# A Minibinder Interface on a Peptidase C14 Caspase Domain

## The starting design

The starting design is a helical minibinder of 93 residues, modelled against a peptidase C14 caspase domain-containing protein. All structures and outcomes described here are computed predictions, and none has been measured.

Target sequence: MAKKALIVGINDYAPVGAGGPDLRGCVADARDMANTLHVLGIVPAVPASMRILTNANATRANILSGLKWLITGAKAKDVLVFYYSGHGSQIPDPSSEESVDHMDETICPHDFASAGMITDDVLRQAITGLAAGANLDVILDSCHSGTATRELANFTVRYVDPPLEQSFFRDANPRADLRRLMGRGAAARDAVVVPGLNHVLWAGCRDNQLSGEGPIDGGIRGFFTYCFCKALRATYPNVTRGRLDSIVTPAVKAKNTSQTPQLEGTPASINEKVFT

Starting binder sequence: SAAEEAAKEEIAKYGITDPEKVMKVLSALYLVYINMPDFENATPESLVARAESFSDAQKKKLSSTYKGMEPDDFIKLLKELAAKPLFLAYLRS

The two are predicted to dock like this:
């Protein structure tokens, strides 16, 4: 039974130094996730089981290659984790069915400005070969919308506007936003049931909310990841995904009242003990 | 893998052959590695320096799963392994 994790944390974005939209807490978040998964016996901290990409090594190519490594040879009851802490974004979906304003959620590799972003469609394609019954948890601590903007002291939003050339795809998107109809970009919920989903998604906030980082315990940390790892250490192994979500959500809201984490999966996966 | 087998052989020179104990040593060394600020650019020297930098509390936490060895002795073992380039090659495999 394989136990594998791909863990991505990006503070420094290309171009390195003055030009990139840098963050401060994402590498620390990735370390906390790695340490937590290992200490709890969920994923051992060895190269055969745990692959960690930070900063300049977290390129689009390396993340996609890591996803292929993560799911290749996966079997029923394998425990698989993809974790990302960094910027999110959005880009027009030219293949959307009904609306020219449909946006694909994205995560931003280190080199996204030149190599492109990773859309949720690209992520879905990367995990399409996932074996039936494999337990894949996708955990994203990022912000995917710029429409809920707030100025806060000591708070950094994990969102960037898409590069202009990638934004031009909006004109080729004449169809309605199917993802909004399926609930991902719509109503506020603590947990979202999505029939037929081949993985579980943990998102640090709703599509129309801010997810970010700020001061915690003398450092800078993502609020979602900090609370998720703390709750997991307190409750594992006797906690379902749904119950863990019900513990994490109020903890995050206590740090940022405008941030509601989201859990998406099948009814069976939400009621299953996490990482088992 | 060849890197993993080389690492196990080197650990065996310290009298550590029990597979669970070998895994605890390798995992501890991997944790030292990934908790470096710039671990992708690590050298044997910087890995040793990272292992030297732990507080007494951090040493106890890192060594807590390896019974029968004092925290300072466990850190000394990790430093000796980190100094050998084959372990950095393993950690990157």
């Amino acid at each position: 039974m394989a136990k594998k994790a791909l863990i991505v944390g990006i503070n420094d974005y290309a171009p390195v130094g003055a030009g990139g939209p840098d963050l401060r807490g994402c590498v620390a978040d990735a370390r906390d996730m790695a340490n937590t998964l290992h200490v709890l016996g969920i994923v051992p901290a060895v190269p055969a089981s745990m692959r960690i990409l930070t900063n300049a090594n977290a390129t689009r190519a390396n993340i996609l290659s890591g996803l292929k490594w993560l799911i290749t040879g996966a079997k029923a009851k394998d425990v698989l984790v993809f974790y990302y802490s960094g910027h999110g974004s959005q880009i027009p979906d030219p293949s959307s069915e009904e609306s020219v304003d449909h946006m694909d959620e994205t995560i931003c590799p280190h080199d996204f400005a030149s190599a492109g972003m990773i859309t949720d469609d690209v992520l879905r394609q990367a995990i399409t070969g996932l074996a039936a019954g494999a337990n894949l948890d996708v955990i994203l601590d990022s912000c995917h919308s710029g429409t809920a903007t707030r100025e806060l002291a000591n708070f950094t939003v994990r969102y960037v506007d898409p590069p202009l050339e990638q934004s031009f795809f909006r004109d080729a998107n004449p169809r309605a936003d199917l993802r909004r109809l399926m609930g991902r970009g719509a109503a506020a919920r603590d947990a979202v049931v999505v029939p037929g989903l081949n993985h579980v998604l943990w998102a640090g906030c709703r599509d129309n909310q801010l997810s970010g980082e700020g001061p915690i315990d003398g450092g800078i940390r993502g609020f979602f990841t900090y609370c998720f790892c703390k709750a997991l250490r307190a409750t594992y192994p006797n906690v379902t995904r749904g119950r863990l979500d019900s513990i994490v959500t109020p903890a995050v809201k206590a740090k940022n009242t405008s941030q509601t984490p989201q859990l998406e999966g099948t009814p069976a996966s939400i009621n299953e003990k996490v990482f088992t | 893998s060849a890197a993993e087998e080389a690492a196990k052989e080197e650990i065996a020179k310290y009298g550590i052959t029990d597979p669970e104990k070998v895994m605890k040593v390798l995992s501890a060394l991997y944790l030292v590695y990934i908790n470096m600020p710039d671990f992708e650019n690590a050298t044997p020297e910087s890995l040793v320096a990272r292992a030297e930098s732990f507080s007494d509390a951090q040493k106890k936490k890192l060594s807590s799963t390896y019974k029968g060895m004092e925290p300072d002795d466990f850190i000394k073992l990790l430093k000796e392994l980190a100094a050998k380039p084959l372990f950095l090659a393993y950690l990157r495999s």

The binder rests mainly on its helix 2, where Met23, Tyr30, Leu31 and Ile34 cover the target's Ala45–Pro47 loop, helical His38, and strand residues Met50 and Ile52. The following binder loop reaches target Arg31, Thr54 and Asn57, while Tyr90 in helix 6 leans on target Pro47. Each mutant is compared with the parent sequence, meaning the best design so far. Mutated positions always belong to the binder.

## The loop after helix 2 and the contacts around Val46

The first mutant pairs Met36→Gln with Phe39→His. The backbone of Met36 hydrogen-bonds to target Arg31, and Phe39 packs against target Ile52 and Thr54. The mutant comes out behind in the prediction and has no reliable pose. Both side chains become more polar, but their effects cannot be separated.

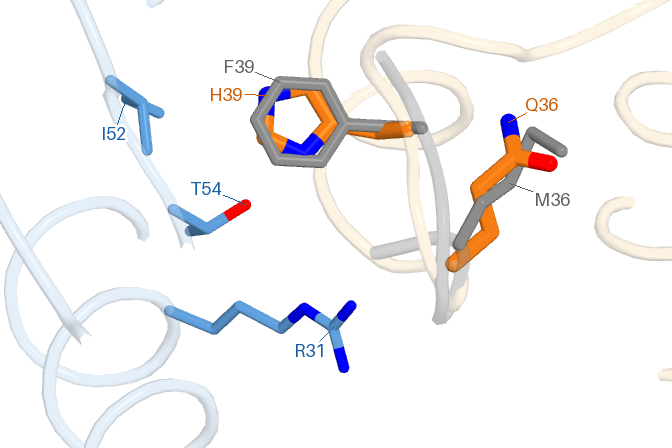
Phe39→His and Met36→Gln near target Arg31, Ile52 and Thr54, with old side chains in gray, new ones in orange and target residues in blue. In every panel, a dashed line is a polar contact in that particular model; some don't hold up in repeat predictions, and the text doesn't count them.

Met36→Ser, Glu40→Asn and Tyr90→Arg alter the residue bonded to target Arg31, the glutamate bonded to target Thr54 and Asn57, and the ring on target Pro47. The prediction puts this mutant far behind, without a dependable placement. A shorter reach at position 40 or the loss of aromatic packing on proline could each contribute.

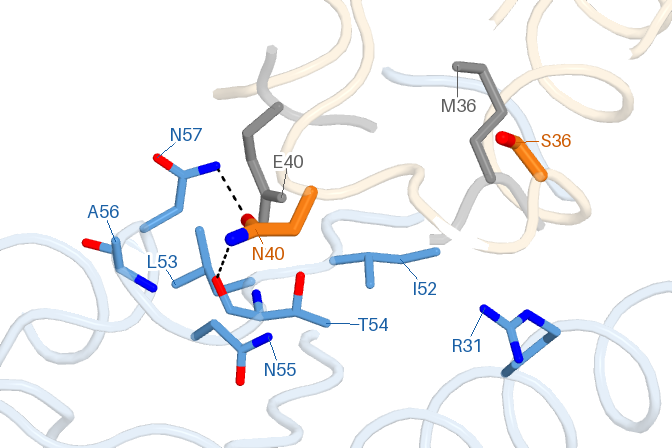
Glu40→Asn and Met36→Ser, with target Arg31 and the stretch from Ile52 to Asn57.

Phe39→His returns, now with Ile11→Val and Met23→Gln. Ile11 has no lasting target contact, whereas Met23 packs on target Val46 and Phe39 on Ile52 and Thr54. This combination comes out ahead and becomes the parent sequence. His39 retains the Thr54 contact, Gln23 only grazes target Pro44 and Val46, and Val11 stays off the interface. Binder Leu31 gains packing on target Asn35. Histidine is evidently acceptable beside the polar threonine, though no single mutation can be credited.

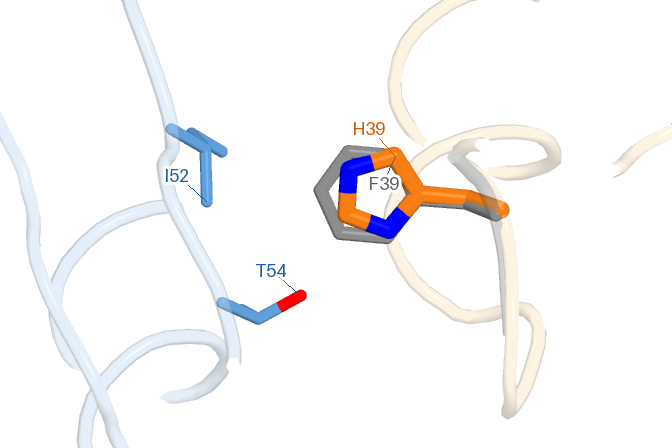
Phe39→His beside target Ile52 and Thr54.

Gln23→Lys changes that light contact with Pro44 and Val46, and is joined by Ala28→Gly and Tyr66→Phe at positions with no regular target contact. The mutant falls behind in the prediction, and its pose is uncertain. Glycine may loosen helix 2, or lysine may suit the nonpolar target loop poorly.

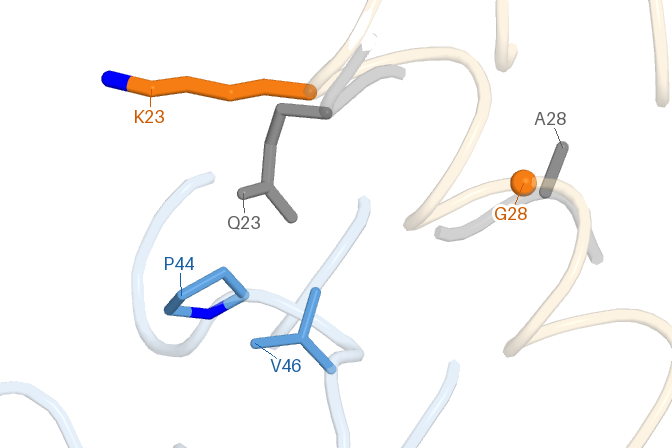
Gln23→Lys and Ala28→Gly, with target Pro44 and Val46.

## Helix 3 and the two ends of the contact surface

Ala51→Leu enlarges a helix 3 residue that does not engage the target. It comes out ahead and is carried forward. Leu51 makes no steady target contact either, so any benefit is presumably indirect, perhaps through better packing within the binder.

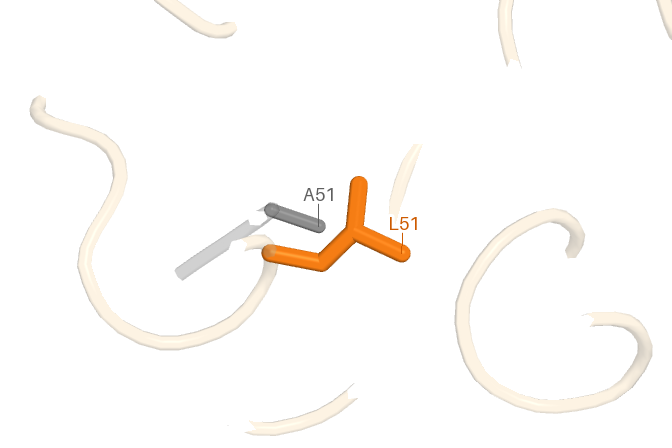
Ala51→Leu, with no target residue near enough to draw.

In the parent sequence, Ser27 packs on target Ala45 and hydrogen-bonds to its backbone. Ser27→Ala, which removes only the hydroxyl, comes out behind. Ala27 still packs there, but the hydrogen bond is gone, as are the His39 packing and a Glu40 hydrogen bond at target Thr54. The hydroxyl probably helps position the binder as a whole.

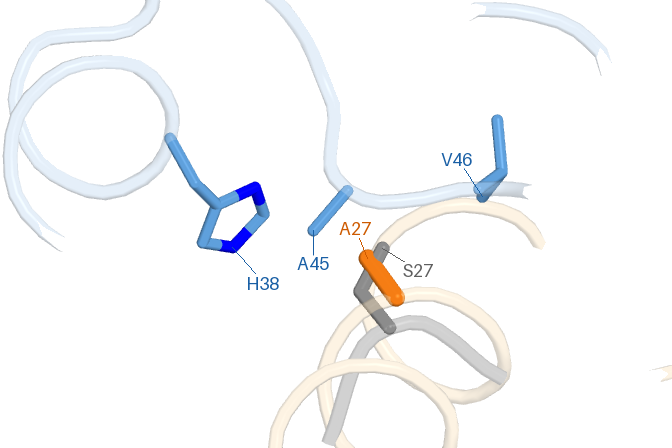
Ser27→Ala near target His38, Ala45 and Val46.

The next mutant combines Ile34→Leu with Glu40→Met. Ile34 packs on target Ile52 and bonds to Arg31 through its backbone, while Glu40 packs and hydrogen-bonds at target Thr54 and Asn57. The prediction places it about level, and the parent sequence stands. Leu34 touches Met50 and Ile52, and Met40 keeps only packing on Asn57. Binder Asn35 takes over Arg31 bonding from positions 34 and 36, and binder Asp38 bonds to Asn57. These gains may offset the losses, which include Tyr30's packing on target Met50 and the bond between the two chains' Asn35 residues.

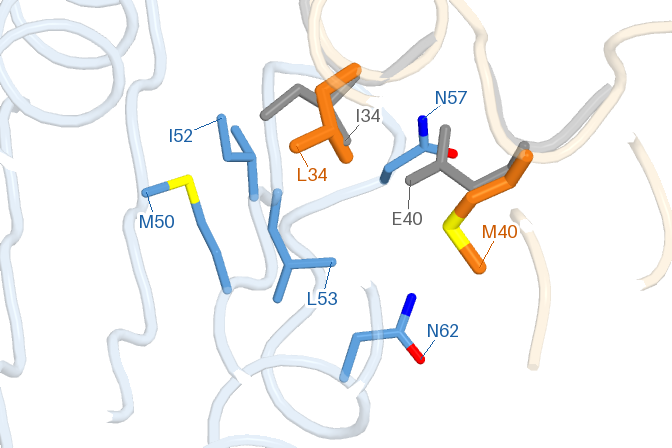
Glu40→Met and Ile34→Leu, with the old binder laid onto the new pose and target Met50, Ile52, Leu53, Asn57 and Asn62 drawn.

Glu40→Lys reverses the charge facing target Thr54 and Asn57, and Tyr90→His shrinks the ring on target Pro47. Together they come out far behind, with no trustworthy pose. Lysine cannot accept hydrogen bonds as glutamate does, and histidine offers proline less surface, so either could be responsible.

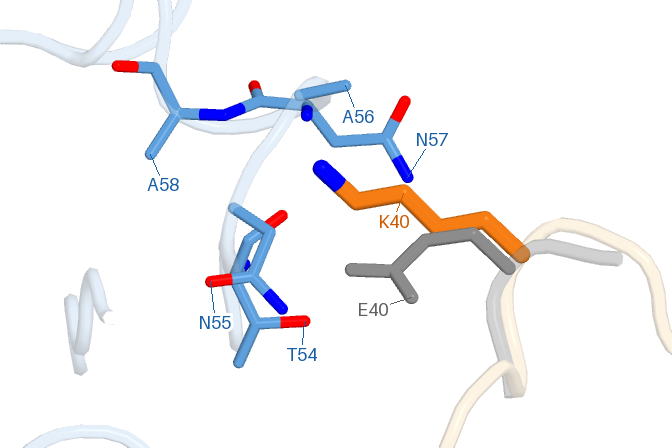
Glu40→Lys, laid onto the earlier design's pose, beside target Thr54 through Ala58.

## Positions away from the target

Tyr33→Arg and Tyr66→Phe replace two tyrosines that lack steady target contacts. The pair comes out ahead in the prediction and enters the parent sequence. Neither new residue engages the target, but His39 gains a hydrogen bond to target Thr54, which suggests a small adjustment of the binder loop. Phe66 is therefore acceptable in this setting, although it appeared earlier in a mutant that fell behind.

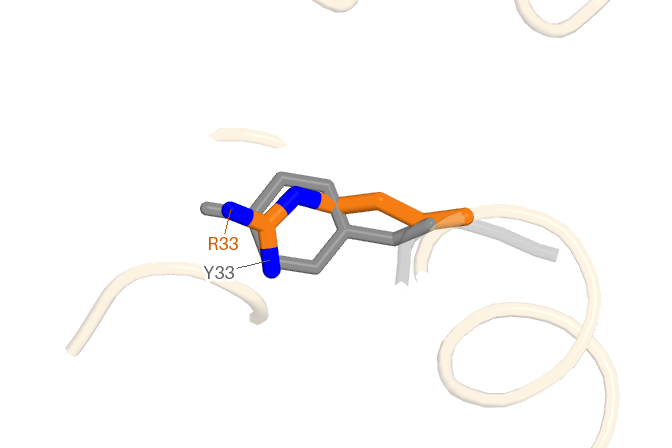
Tyr33→Arg, with no target residue close enough to show.

Ala83→Ser adds a hydroxyl in helix 5, clear of the interface. The result is essentially a tie, and the mutation is not kept. Ser83 likewise finds no target partner.

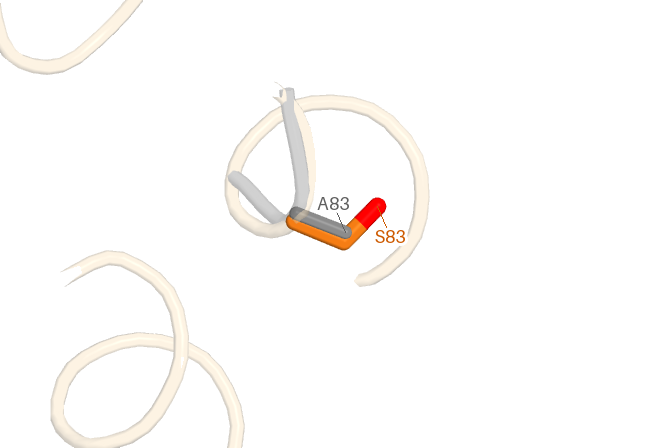
Ala83→Ser, with no target residue within drawing range.

Gln58→Glu and Leu62→Ile in helix 4 accompany Leu86→Ala in helix 6, all at sites without persistent target contact. This mutant also comes out level, leaving the parent sequence unchanged. The replacements stay off the interface, which may explain the tolerance.

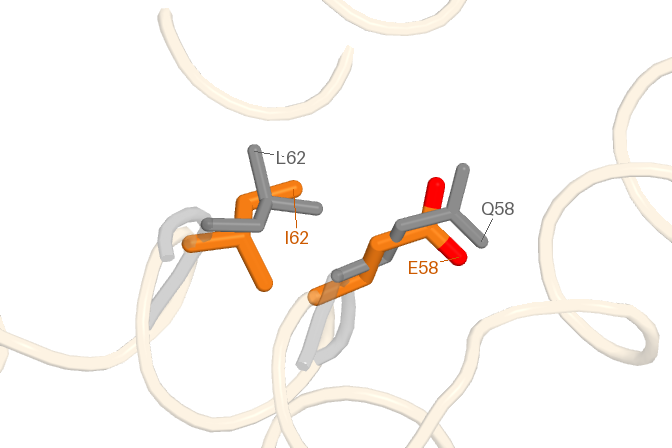
Gln58→Glu and Leu62→Ile, with no target residue near enough to appear.

## The contacts with Ala45, Arg31 and Thr54

Ser27→Met and Glu40→Phe put large nonpolar groups in place of side chains that hydrogen-bond to the target's Ala45 backbone and Thr54, respectively. The mutant lands far behind in the prediction and cannot be placed with confidence. Neither replacement can reproduce those bonds, and methionine may also crowd the target loop.

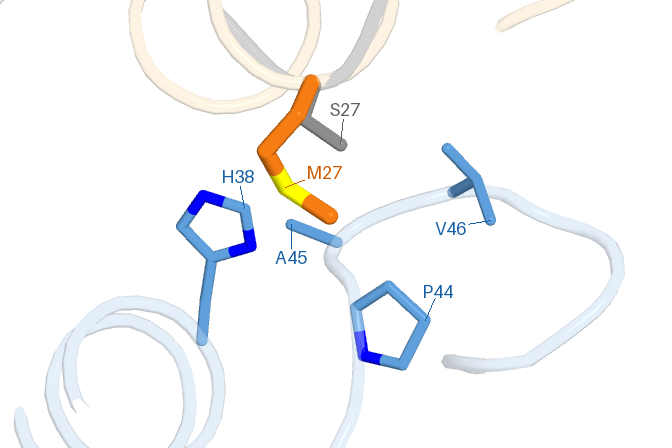
Ser27→Met, laid onto the earlier design's pose, with target His38, Pro44, Ala45 and Val46.

Ser27→Asn offers the Ala45 backbone a different donor, while Asn35→Asp changes the residue bonded to the target's own Asn35. This pair comes out far behind. Asn27 keeps the Ala45 bond but now packs on target His38, and Asp35 bonds to target Arg31 through its backbone instead of to Asn35. The pose shifts, and His39 loses its packing on Thr54. Serine's small size may matter alongside its hydrogen bond, although Asp35 could also drive the shift.

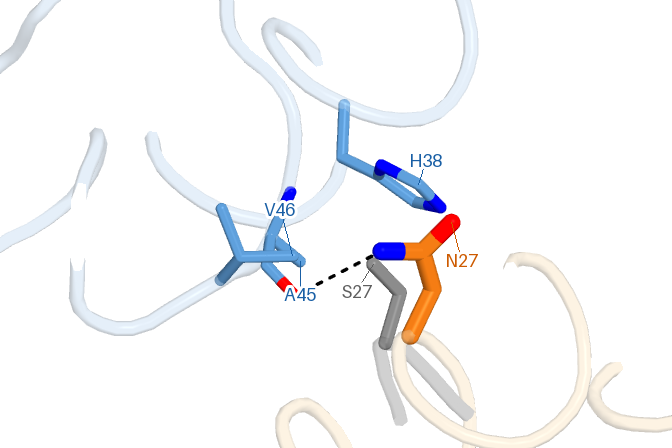
Ser27→Asn among target His38, Ala45 and Val46.

Met36→Phe places an aromatic ring on a residue that contacts target Arg31 only through its backbone. The prediction leaves it behind the parent sequence. That bond survives, and Glu40 even gains one to the target's Thr54 backbone, so the contacts do not explain the setback.

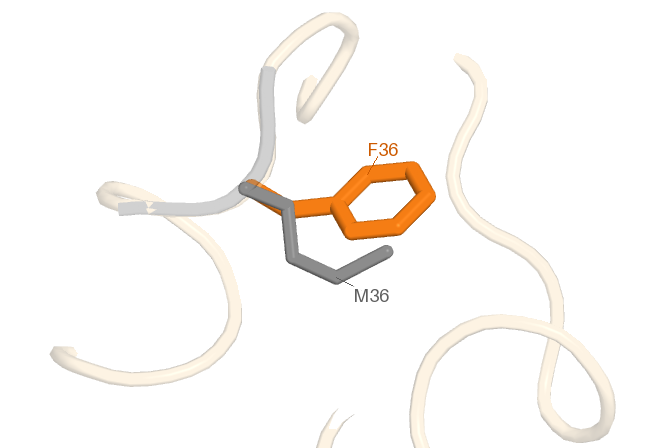
Met36→Phe, with no target residue close enough to draw.

His39→Tyr and Leu91→Phe enlarge two side chains. His39 packs on target Thr54 and hydrogen-bonds to it and to Arg31, while Leu91 just brushes target Pro47. The mutant comes out far behind. Tyr39 still packs on Thr54 but trades both bonds for one to the target's Ile52 backbone. Phe91 packs on Pro47, and Tyr30 loses contact with target Val46. The added bulk may disturb the fit at either site.

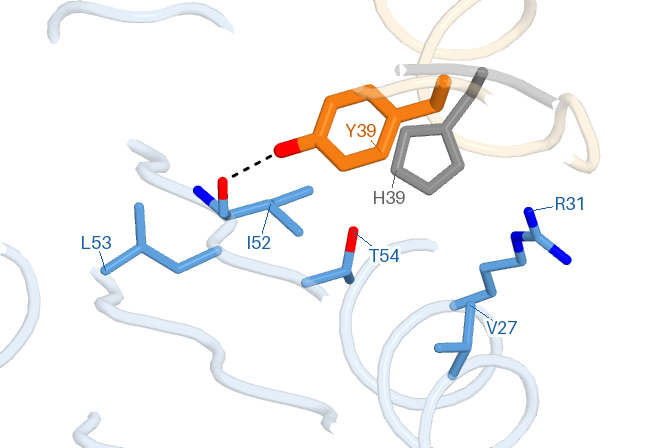
His39→Tyr with target Val27, Arg31, Ile52, Leu53 and Thr54.

Ala6→Lys, at a helix 1 site away from the target, is paired with Met36→Asp, at the backbone contact with target Arg31. The mutant comes out ahead and is adopted. Lys6 makes no steady contact, and Asp36 keeps the same backbone bond. A negative charge near arginine could help, but no salt bridge is seen and the contribution of Lys6 is not isolated.

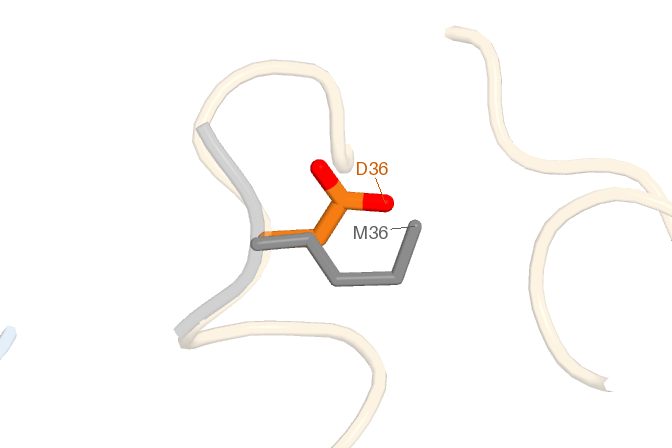
Met36→Asp, with no target residue near enough to show.

## What the target asks of a binder

This last mutant is the best design overall, with a confidently modelled interface, and it comes out far ahead of the starting design in the prediction. It carries Ala6→Lys, Ile11→Val, Met23→Gln, Tyr33→Arg, Met36→Asp, Phe39→His, Ala51→Leu and Tyr66→Phe.

Final binder sequence: SAAEEKAKEEVAKYGITDPEKVQKVLSALYLVRINDPDHENATPESLVARLESFSDAQKKKLSSTFKGMEPDDFIKLLKELAAKPLFLAYLRS

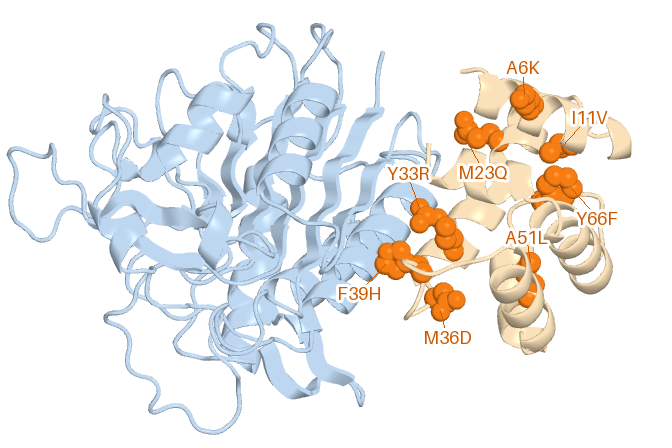
The whole final complex, with the target in pale blue, the binder in pale orange and side chains that differ from the start as orange spheres.

The predictions favor a nonpolar center on helix 2. Binder Tyr30 covers target Ala45, Val46, Pro47 and Met50 and bonds to the Met50 backbone, Leu31 meets His38 and Ala45, and Ile34 meets Ile52. Tyr90 adds a ring against Pro47. Tyr30 and Leu31 are never varied, so their importance is inferred from contacts alone.

Around this center, the predictions favor compact polar partners: Ser27 for the target's Ala45 backbone, Asn35 for target Asn35, and His39 and Glu40 for Thr54. Positions 34 and 36 hold target Arg31 through their backbones, and Asp36 suits the best design. Changes away from the interface can also help, as Leu51 shows.

The clearest things to avoid are removing the Ser27 hydroxyl and placing phenylalanine at position 36. Evidence from combined mutations also argues against larger residues at 27, tyrosine at 39, asparagine, lysine or phenylalanine at 40, and arginine or histidine at 90.